# Designing a minibinder against a HigA family antidote protein

The target is a bacterial addiction module antidote protein of the HigA family.

Target sequence: MREVPYPHPGEILLEEYLKPLGLTQYRLAKAIGVPAPRIGEIVAERRSITADTGLRLSRFFGQSPEFWTGLQASYDREMTRDLMADTLAAIVPWSELSKVTPAAKAAAPRAATSGKRSSRS

Starting binder sequence: MTPLELFEKAEELSKEGLEKQPDEESYLILMMVREKKEKFEKLEKEGDSEKNKEEKLELVRKMARTVMFGAAHFESEELKELLEELEEKL

The two are predicted to dock like this:
């Protein structure tokens, strides 16, 4: 069990953007055209950042379109990984399943992986 | 390691991460680490009041959250280990 919780994107929004900029949740919500309760719930870590909200935040703060949704995806992944560790351990990777299918293992990639060097075409 | 030494290592590892993965999230992580290290350094110079000790502890907690974010983003075992050391200070 983690001593310190993995950070929700709402914490990052509050601590690294709203507070340093002196920007209230209300002003942010107005600026990006969403209901003020949505921002409040994100900051309180009760609501996820959806694609819609993430795009609005990224546009407003001048970030890539995937910045906020990426932070949300990382949070969701890490929290879910903690919850389903046993379930994931029970899944047999394709690399092990394919050992009973010799043809699949015989097709090892070549030239493309060594193509880091620029060679004549 | 002292908390300040842990903060210095967090900056070093984050700089290494940014060099390997120069994107917006990597830059954010490094800036978050530097800001907290700077604040901690100032508190160290101000001495050991009860209020100062409480502010230092809160900075350690915030740094731990930042390091956890960085460990996941950079996929860094070194940052995971650093996180454990930071948590021991709490």
């Amino acid at each position: 069990m983690r001593e310190v919780p993995y950070p929700h994107p709402g914490e990052i929004l509050l601590e690294e953007y709203l507070k340093p900029l002196g920007l209230t949740q209300y002003r942010l919500a107005k600026a990006i055209g969403v209901p003020a309760p949505r921002i409040g719930e994100i900051v309180a870590e009760r609501r996820s950042i959806t694609a819609d909200t993430g795009l609005r935040l990224s546009r407003f703060f001048g970030q890539s379109p995937e910045f906020w949704t990426g932070l949300q995806a990382s949070y969701d992944r890490e929290m879910t990984r903690d919850l389903m560790a046993d379930t994931l351990a029970a899944i047999v990777p394709w690399s092990e399943l394919s050992k009973v299918t010799p043809a699949a293992k015989a097709a090892a990639p070549r030239a493309a992986t060594s193509g880091k060097r620029s060679s004549r075409s | 390691m002292t908390p300040l030494e842990l903060f210095e290592k967090a900056e070093e590892l984050s700089k290494e991460g940014l060099e390997k993965q120069p994107d917006e999230e990597s830059y954010l992580i490094l800036m978050m680490v530097r800001e907290k290290k700077e604040k901690f350094e100032k508190l160290e110079k101000e001495g050991d009041s009860e209020k100062n000790k409480e502010e230092k502890l809160e900075l350690v907690r915030k740094m731990a959250r930042t390091v956890m974010f960085g460990a996941a983003h950079f996929e860094s075992e070194e940052l995971k280990e650093l996180l454990e050391e930071l948590e021991e200070k709490l």

All structures and outcomes here come from computational prediction, so real binding may differ.

## Round 1: binder position 69

Lysine in place of Phe69 brings a steep decline in predicted affinity from the template, meaning the best design so far, here the starting binder. The phenylalanine, on helix 3, rests against target Ile12 and Leu71, whereas the lysine variant cannot be placed reliably on the target. A charged amine probably suits this nonpolar patch poorly. Phe69 stays.

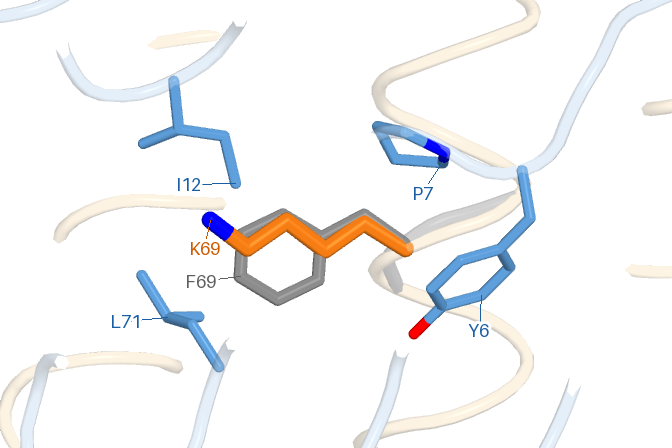
Lysine (orange) in place of Phe69 (gray), overlaid on the earlier pose, with target Tyr6, Pro7, Ile12 and Leu71 in blue. Only one of the repeated predictions is pictured each time, with dashes for its possible hydrogen bonds; a bond that most other predictions lack is treated as absent in the text.

## Round 2: binder position 28

Isoleucine in place of Leu28 is likely a major setback. Leucine, on helix 2, lies against target Phe67, and with isoleucine the modelled complex becomes uncertain. The two are equally large and similarly nonpolar, so shape may matter: isoleucine branches closer to the backbone and may fit less well beside the ring. Leu28 is kept.

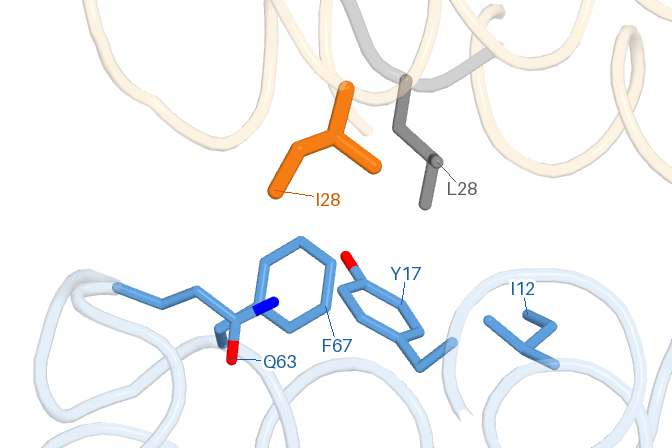
Isoleucine in place of Leu28, with target Ile12, Tyr17, Gln63 and Phe67.

## Round 3: binder position 32

With tyrosine in place of Met32, the binder is predicted to perform far worse than the template. This helix 2 methionine leans on target Glu16, and the variant finds no dependable binding position. A flexible, unbranched chain may fit where a rigid ring cannot. Met32 remains.

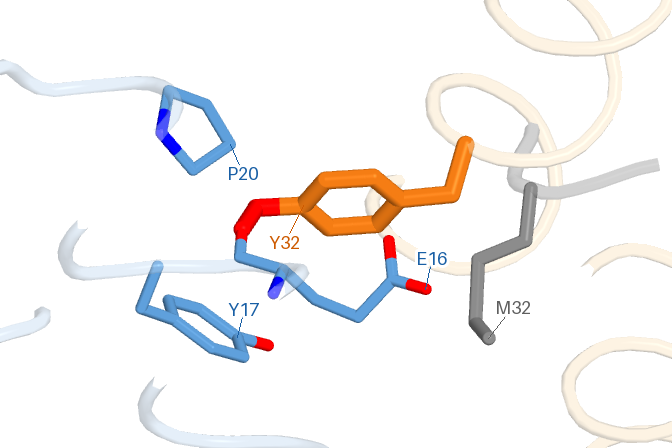
Tyrosine in place of Met32, with target Glu16, Tyr17 and Pro20.

## Round 4: binder position 68

With arginine in place of Met68, modelled binding far outperforms the template's. Methionine, on helix 3, touches target Arg2, Val4, Pro5 and Tyr6. Arginine still lies along Pro5 and Tyr6, but also hydrogen bonds to the Val4 backbone and forms salt bridges with target Glu3 and Asp82. These polar interactions seem to outweigh a lost contact between binder Leu28 and target Phe67. This variant becomes the template.

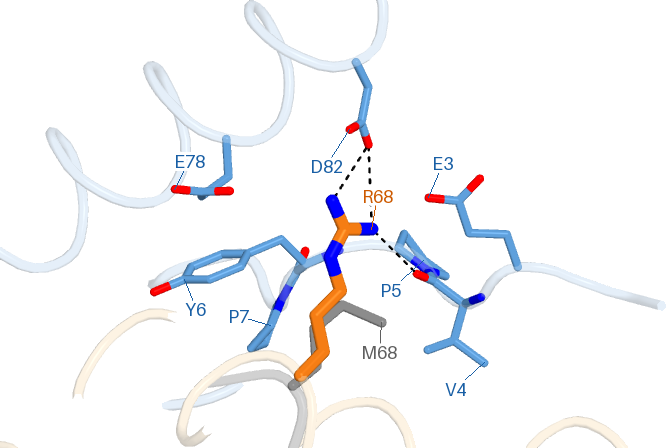
Arginine in place of Met68, with target Glu3, Val4, Pro5, Tyr6 and Asp82.

## Round 5: binder position 4

With alanine in place of Leu4, the binder is expected to bind about as well as the template. Neither side chain at this helix 1 position makes lasting contact with the target, which probably explains the indifference. The mutation is not carried forward.

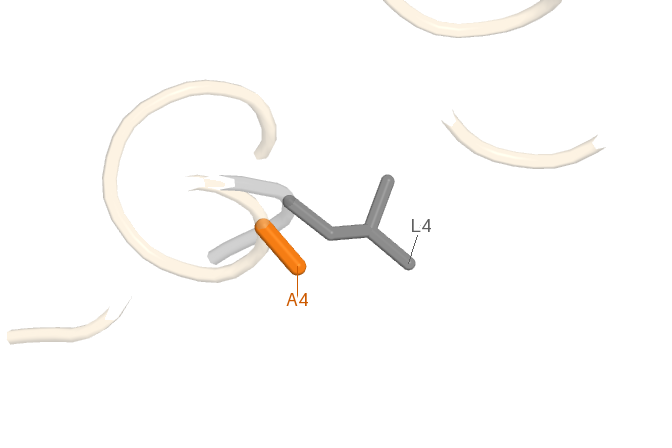
Alanine in place of Leu4, with no target residue near enough to draw.

## Round 6: binder position 24

With leucine in place of Glu24, predicted binding deteriorates sharply. The glutamate, on helix 2, sits against target Gln63, Ser64 and Phe67 and hydrogen bonds to both the backbone and side chain of Ser64. A leucine side chain can make neither bond, which may be why the variant has no well-defined placement. Glu24 stays.

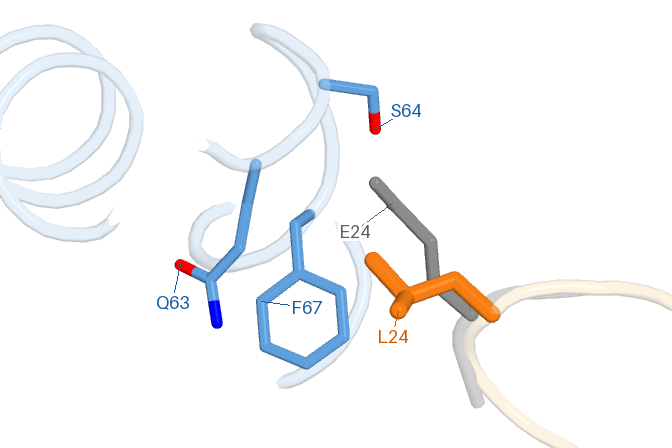
Leucine in place of Glu24, overlaid on the earlier pose, with target Gln63, Ser64 and Phe67.

## Round 7: binder position 69

Aspartate in place of Phe69 causes a large drop in computed affinity from the template. The ring now contacts target Tyr6, Pro7, Ile12 and Leu71, and without it no trustworthy complex emerges. Since charges of both signs fare badly, this patch appears to need a bulky hydrophobic partner. Phe69 is retained.

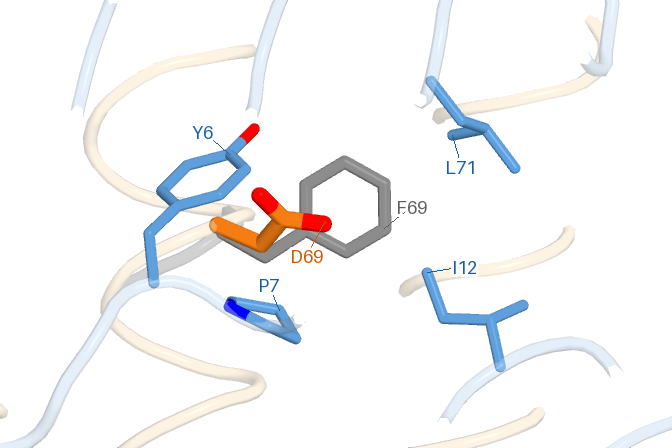
Aspartate in place of Phe69, overlaid on the earlier pose, with target Tyr6, Pro7, Ile12 and Leu71.

## Round 8: binder position 25

Glycine in place of Glu25 is predicted to be a setback. Glutamate lies across target Phe67 and Leu71, while glycine only grazes Phe67. The cost may come from lost packing, or from glycine's flexibility loosening helix 2. The template keeps Glu25.

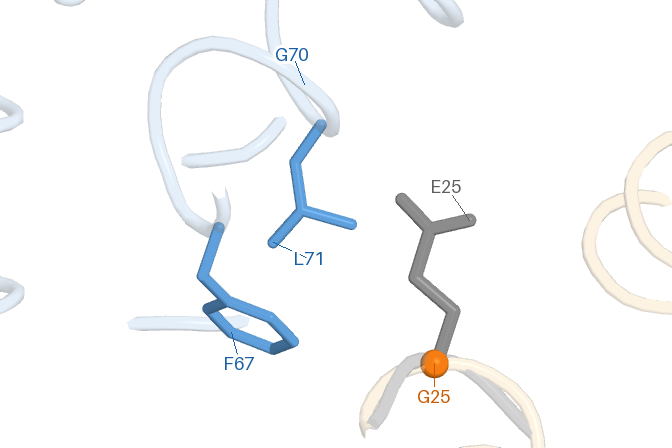
Glycine in place of Glu25, with target Phe67, Gly70 and Leu71.

## Round 9: binder position 72

With valine in place of Ala72, the binder is expected to perform better than the template. Alanine, on helix 3, scarcely reaches target Tyr6 and Glu78, whereas valine settles against both. Binder Arg68 also gains a salt bridge with Glu78. The larger side chain probably fills space that alanine leaves open. Val72 joins Arg68 in the template.

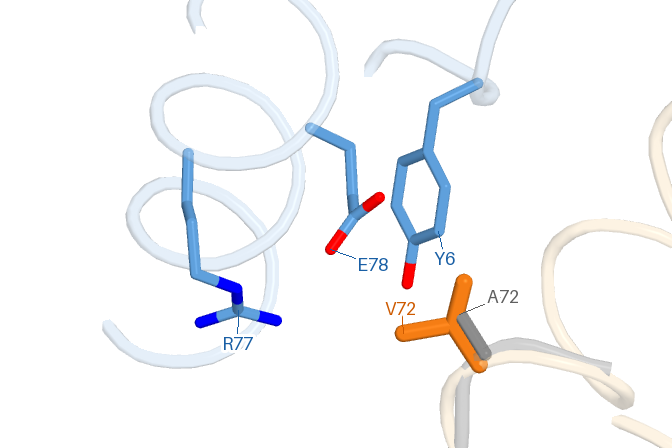
Valine in place of Ala72, with target Tyr6, Arg77 and Glu78.

## Round 10: binder position 65

With valine in place of Arg65, computed binding falls far short of the template's. This helix 3 arginine lies against target Val4 and Glu11 and forms a salt bridge with the latter. Valine is short and uncharged, so losing both reach and charge pairing may explain why the variant's position on the target is unresolved. Arg65 stays.

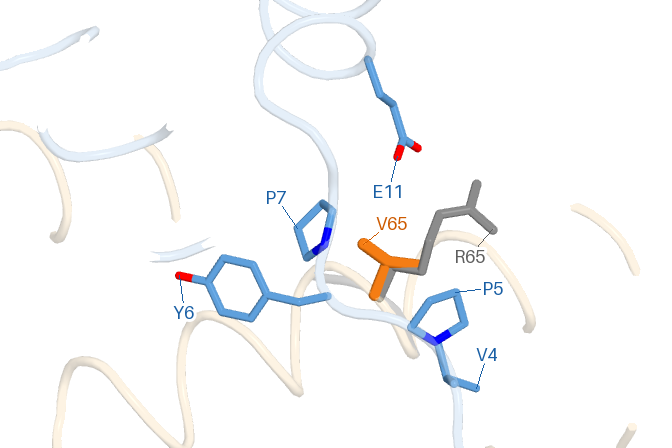
Valine in place of Arg65, overlaid on the earlier pose, with target Val4, Pro5, Tyr6, Pro7 and Glu11.

## Round 11: binder position 68

With methionine in place of Arg68, the binder is predicted to bind much less avidly than the template. Methionine touches only target Tyr6, giving up the Pro5 contact, the Val4 backbone hydrogen bond and the salt bridges with Glu78 and Asp82. New contacts from binder Arg65 to target Pro5 and binder Glu87 to target Arg2 do not compensate. This reversal of round 4 again points to the value of arginine's charged tip, and Arg68 is kept.

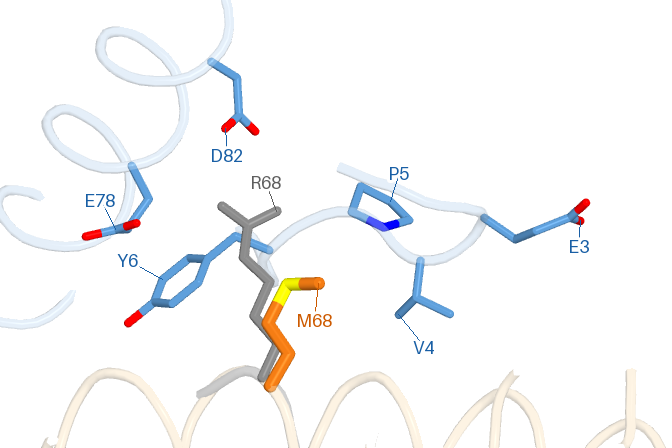
Methionine in place of Arg68, with target Val4, Pro5, Tyr6, Glu78 and Asp82.

## Round 12: binder position 28

With arginine in place of Leu28, modelled binding deteriorates greatly. Leucine rests on target Glu16 in this template, so a positive charge might seem attractive, yet the variant yields no convincing complex. Together with round 2, this suggests that the site depends on leucine's particular shape. Leu28 remains.

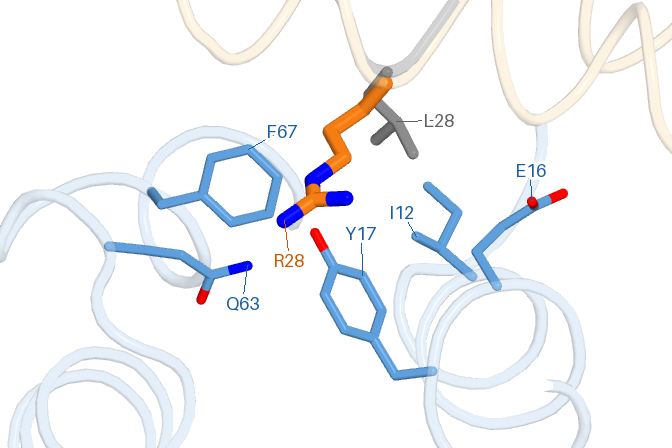
Arginine in place of Leu28, with target Ile12, Glu16, Tyr17, Gln63 and Phe67.

## Round 13: binder position 52

Threonine in place of Asn52 shows no real departure from the template in predicted affinity. Although helix 3 supplies much of the interface, neither residue at this position engages the target consistently. The template is unchanged.

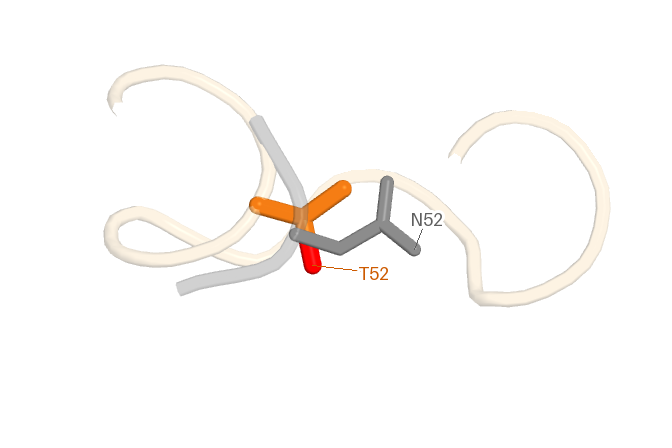
Threonine in place of Asn52, with no target residue near enough to draw.

## Round 14: binder position 61

Proline in place of Arg61 is likely a wash. Both residues merely brush target Val4, so little contact is at stake. Proline usually disrupts helices, and the contacts do not explain why helix 3 seems to tolerate it. Arg61 stays.

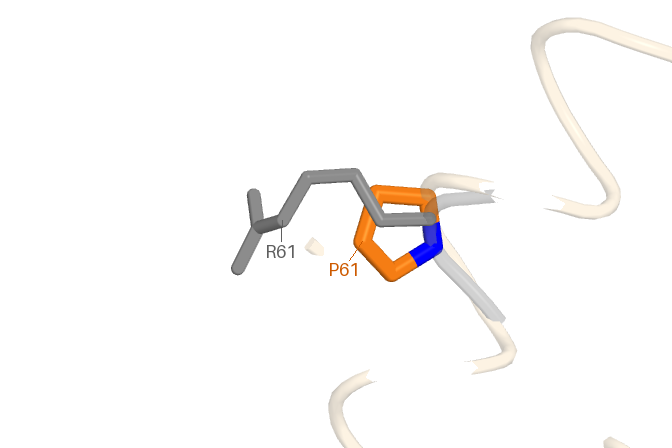
Proline in place of Arg61, with no target residue close enough to be shown.

## Round 15: binder position 35

With arginine in place of Glu35, the binder is predicted to perform better than the template. The glutamate, on helix 2, holds a negative charge close to target Glu16. Arginine instead forms a salt bridge with Glu16, hydrogen bonds to its backbone and rests on target Pro20, plausibly turning repulsion into attraction.

Along the same helix, binder Leu28 gains contact with target Ile12, Phe67 and Leu71, while binder Glu24 loses touch with target Gln63, and binder Glu25 with target Phe67. Arg35 enters the template.

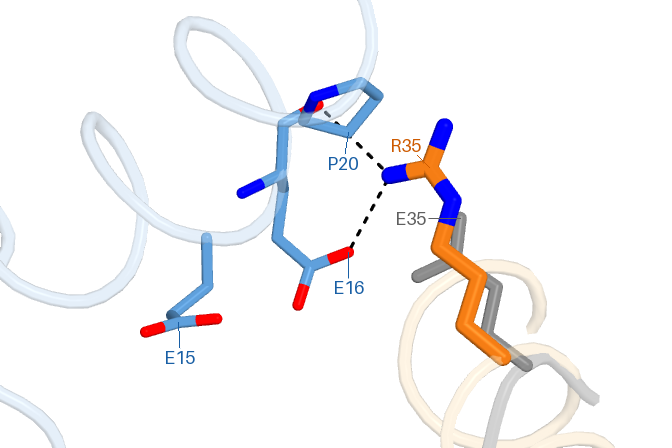
Arginine in place of Glu35, with target Glu15, Glu16 and Pro20.

## Round 16: binder position 35

With phenylalanine in place of Arg35, computed binding underperforms the template's. The ring only skims target Glu15 and Glu16, losing arginine's salt bridge, hydrogen bond and Pro20 contact, and binder Leu28 parts from target Phe67. Bulk without a positive charge is apparently not enough here. Arg35 is kept.

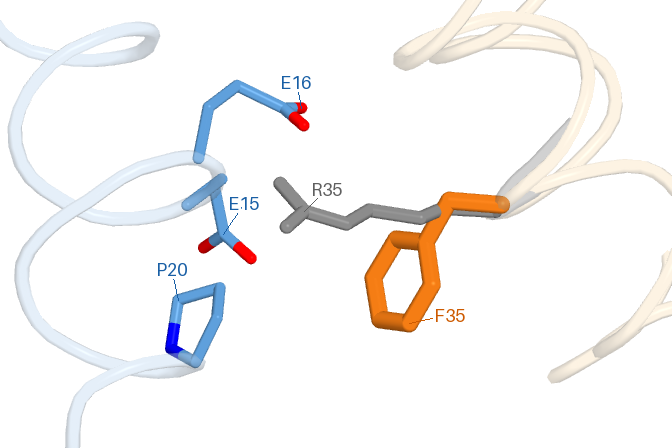
Phenylalanine in place of Arg35, with target Glu15, Glu16 and Pro20.

## Round 17: binder position 72

With arginine in place of Val72, the binder is expected to bind about as well as the template. Arginine preserves the contacts with target Tyr6 and Glu78 and adds a salt bridge to Glu78, but brings its charge near target Arg77 and Arg81. Meanwhile binder Glu25 picks up target Leu71, and binder Phe69 loses target Ile12. The gains and losses may cancel, and Val72 stays.

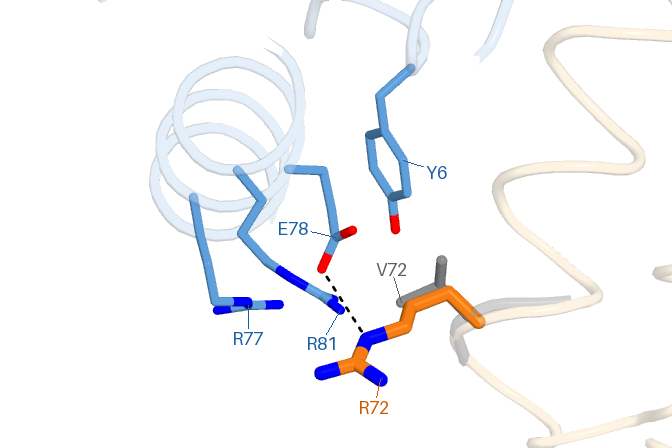
Arginine in place of Val72, with target Tyr6, Arg77, Glu78 and Arg81.

## The resulting design and what the target wants

The best design carries arginine in place of Glu35, arginine in place of Met68 and valine in place of Ala72. It is predicted to bind far better than the starting binder, and its interface is modelled with confidence.

Final binder sequence: MTPLELFEKAEELSKEGLEKQPDEESYLILMMVRRKKEKFEKLEKEGDSEKNKEEKLELVRKMARTVRFGAVHFESEELKELLEELEEKL

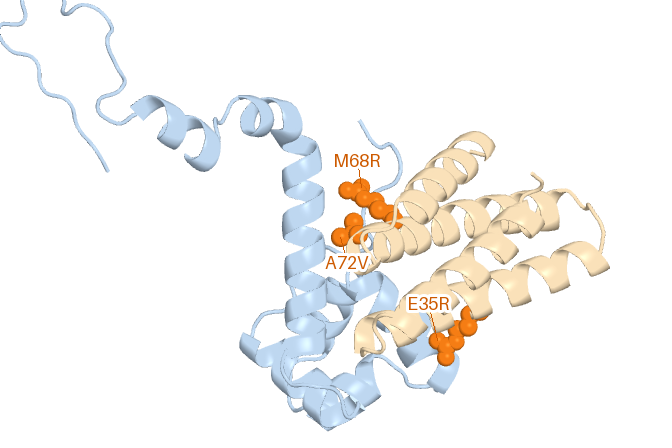
The whole final complex, with the target pale blue, the binder pale orange and the side chains that differ from the start as orange spheres.

The predictions favor a hydrophobic center bordered by positive charges that meet the target's acidic residues. In the center, binder Phe69 covers target Tyr6, Pro7, Ile12 and Leu71, and binder Leu28 meets target Ile12, Phe67 and Leu71. Around them, arginine is preferred at binder position 68 for target Glu78, Asp82 and the Val4 backbone, at 65 for target Glu11, and at 35 for target Glu16. Binder Lys36 and Lys62 add salt bridges to target Glu16 and Glu15 respectively, though no round tests them.

The predictions also favor glutamate at binder position 24 to hydrogen bond with target Ser64, a flexible methionine at 32, and a side chain larger than alanine at 72 to reach target Tyr6 and Glu78. The mutations tried at binder positions 4, 52 and 61 matter little. The choices to avoid, by these predictions, are a charge at 69, isoleucine or arginine at 28, tyrosine at 32, glycine at 25, an acid at 35, and nonpolar replacements for Glu24 or the arginines at 35, 65 and 68.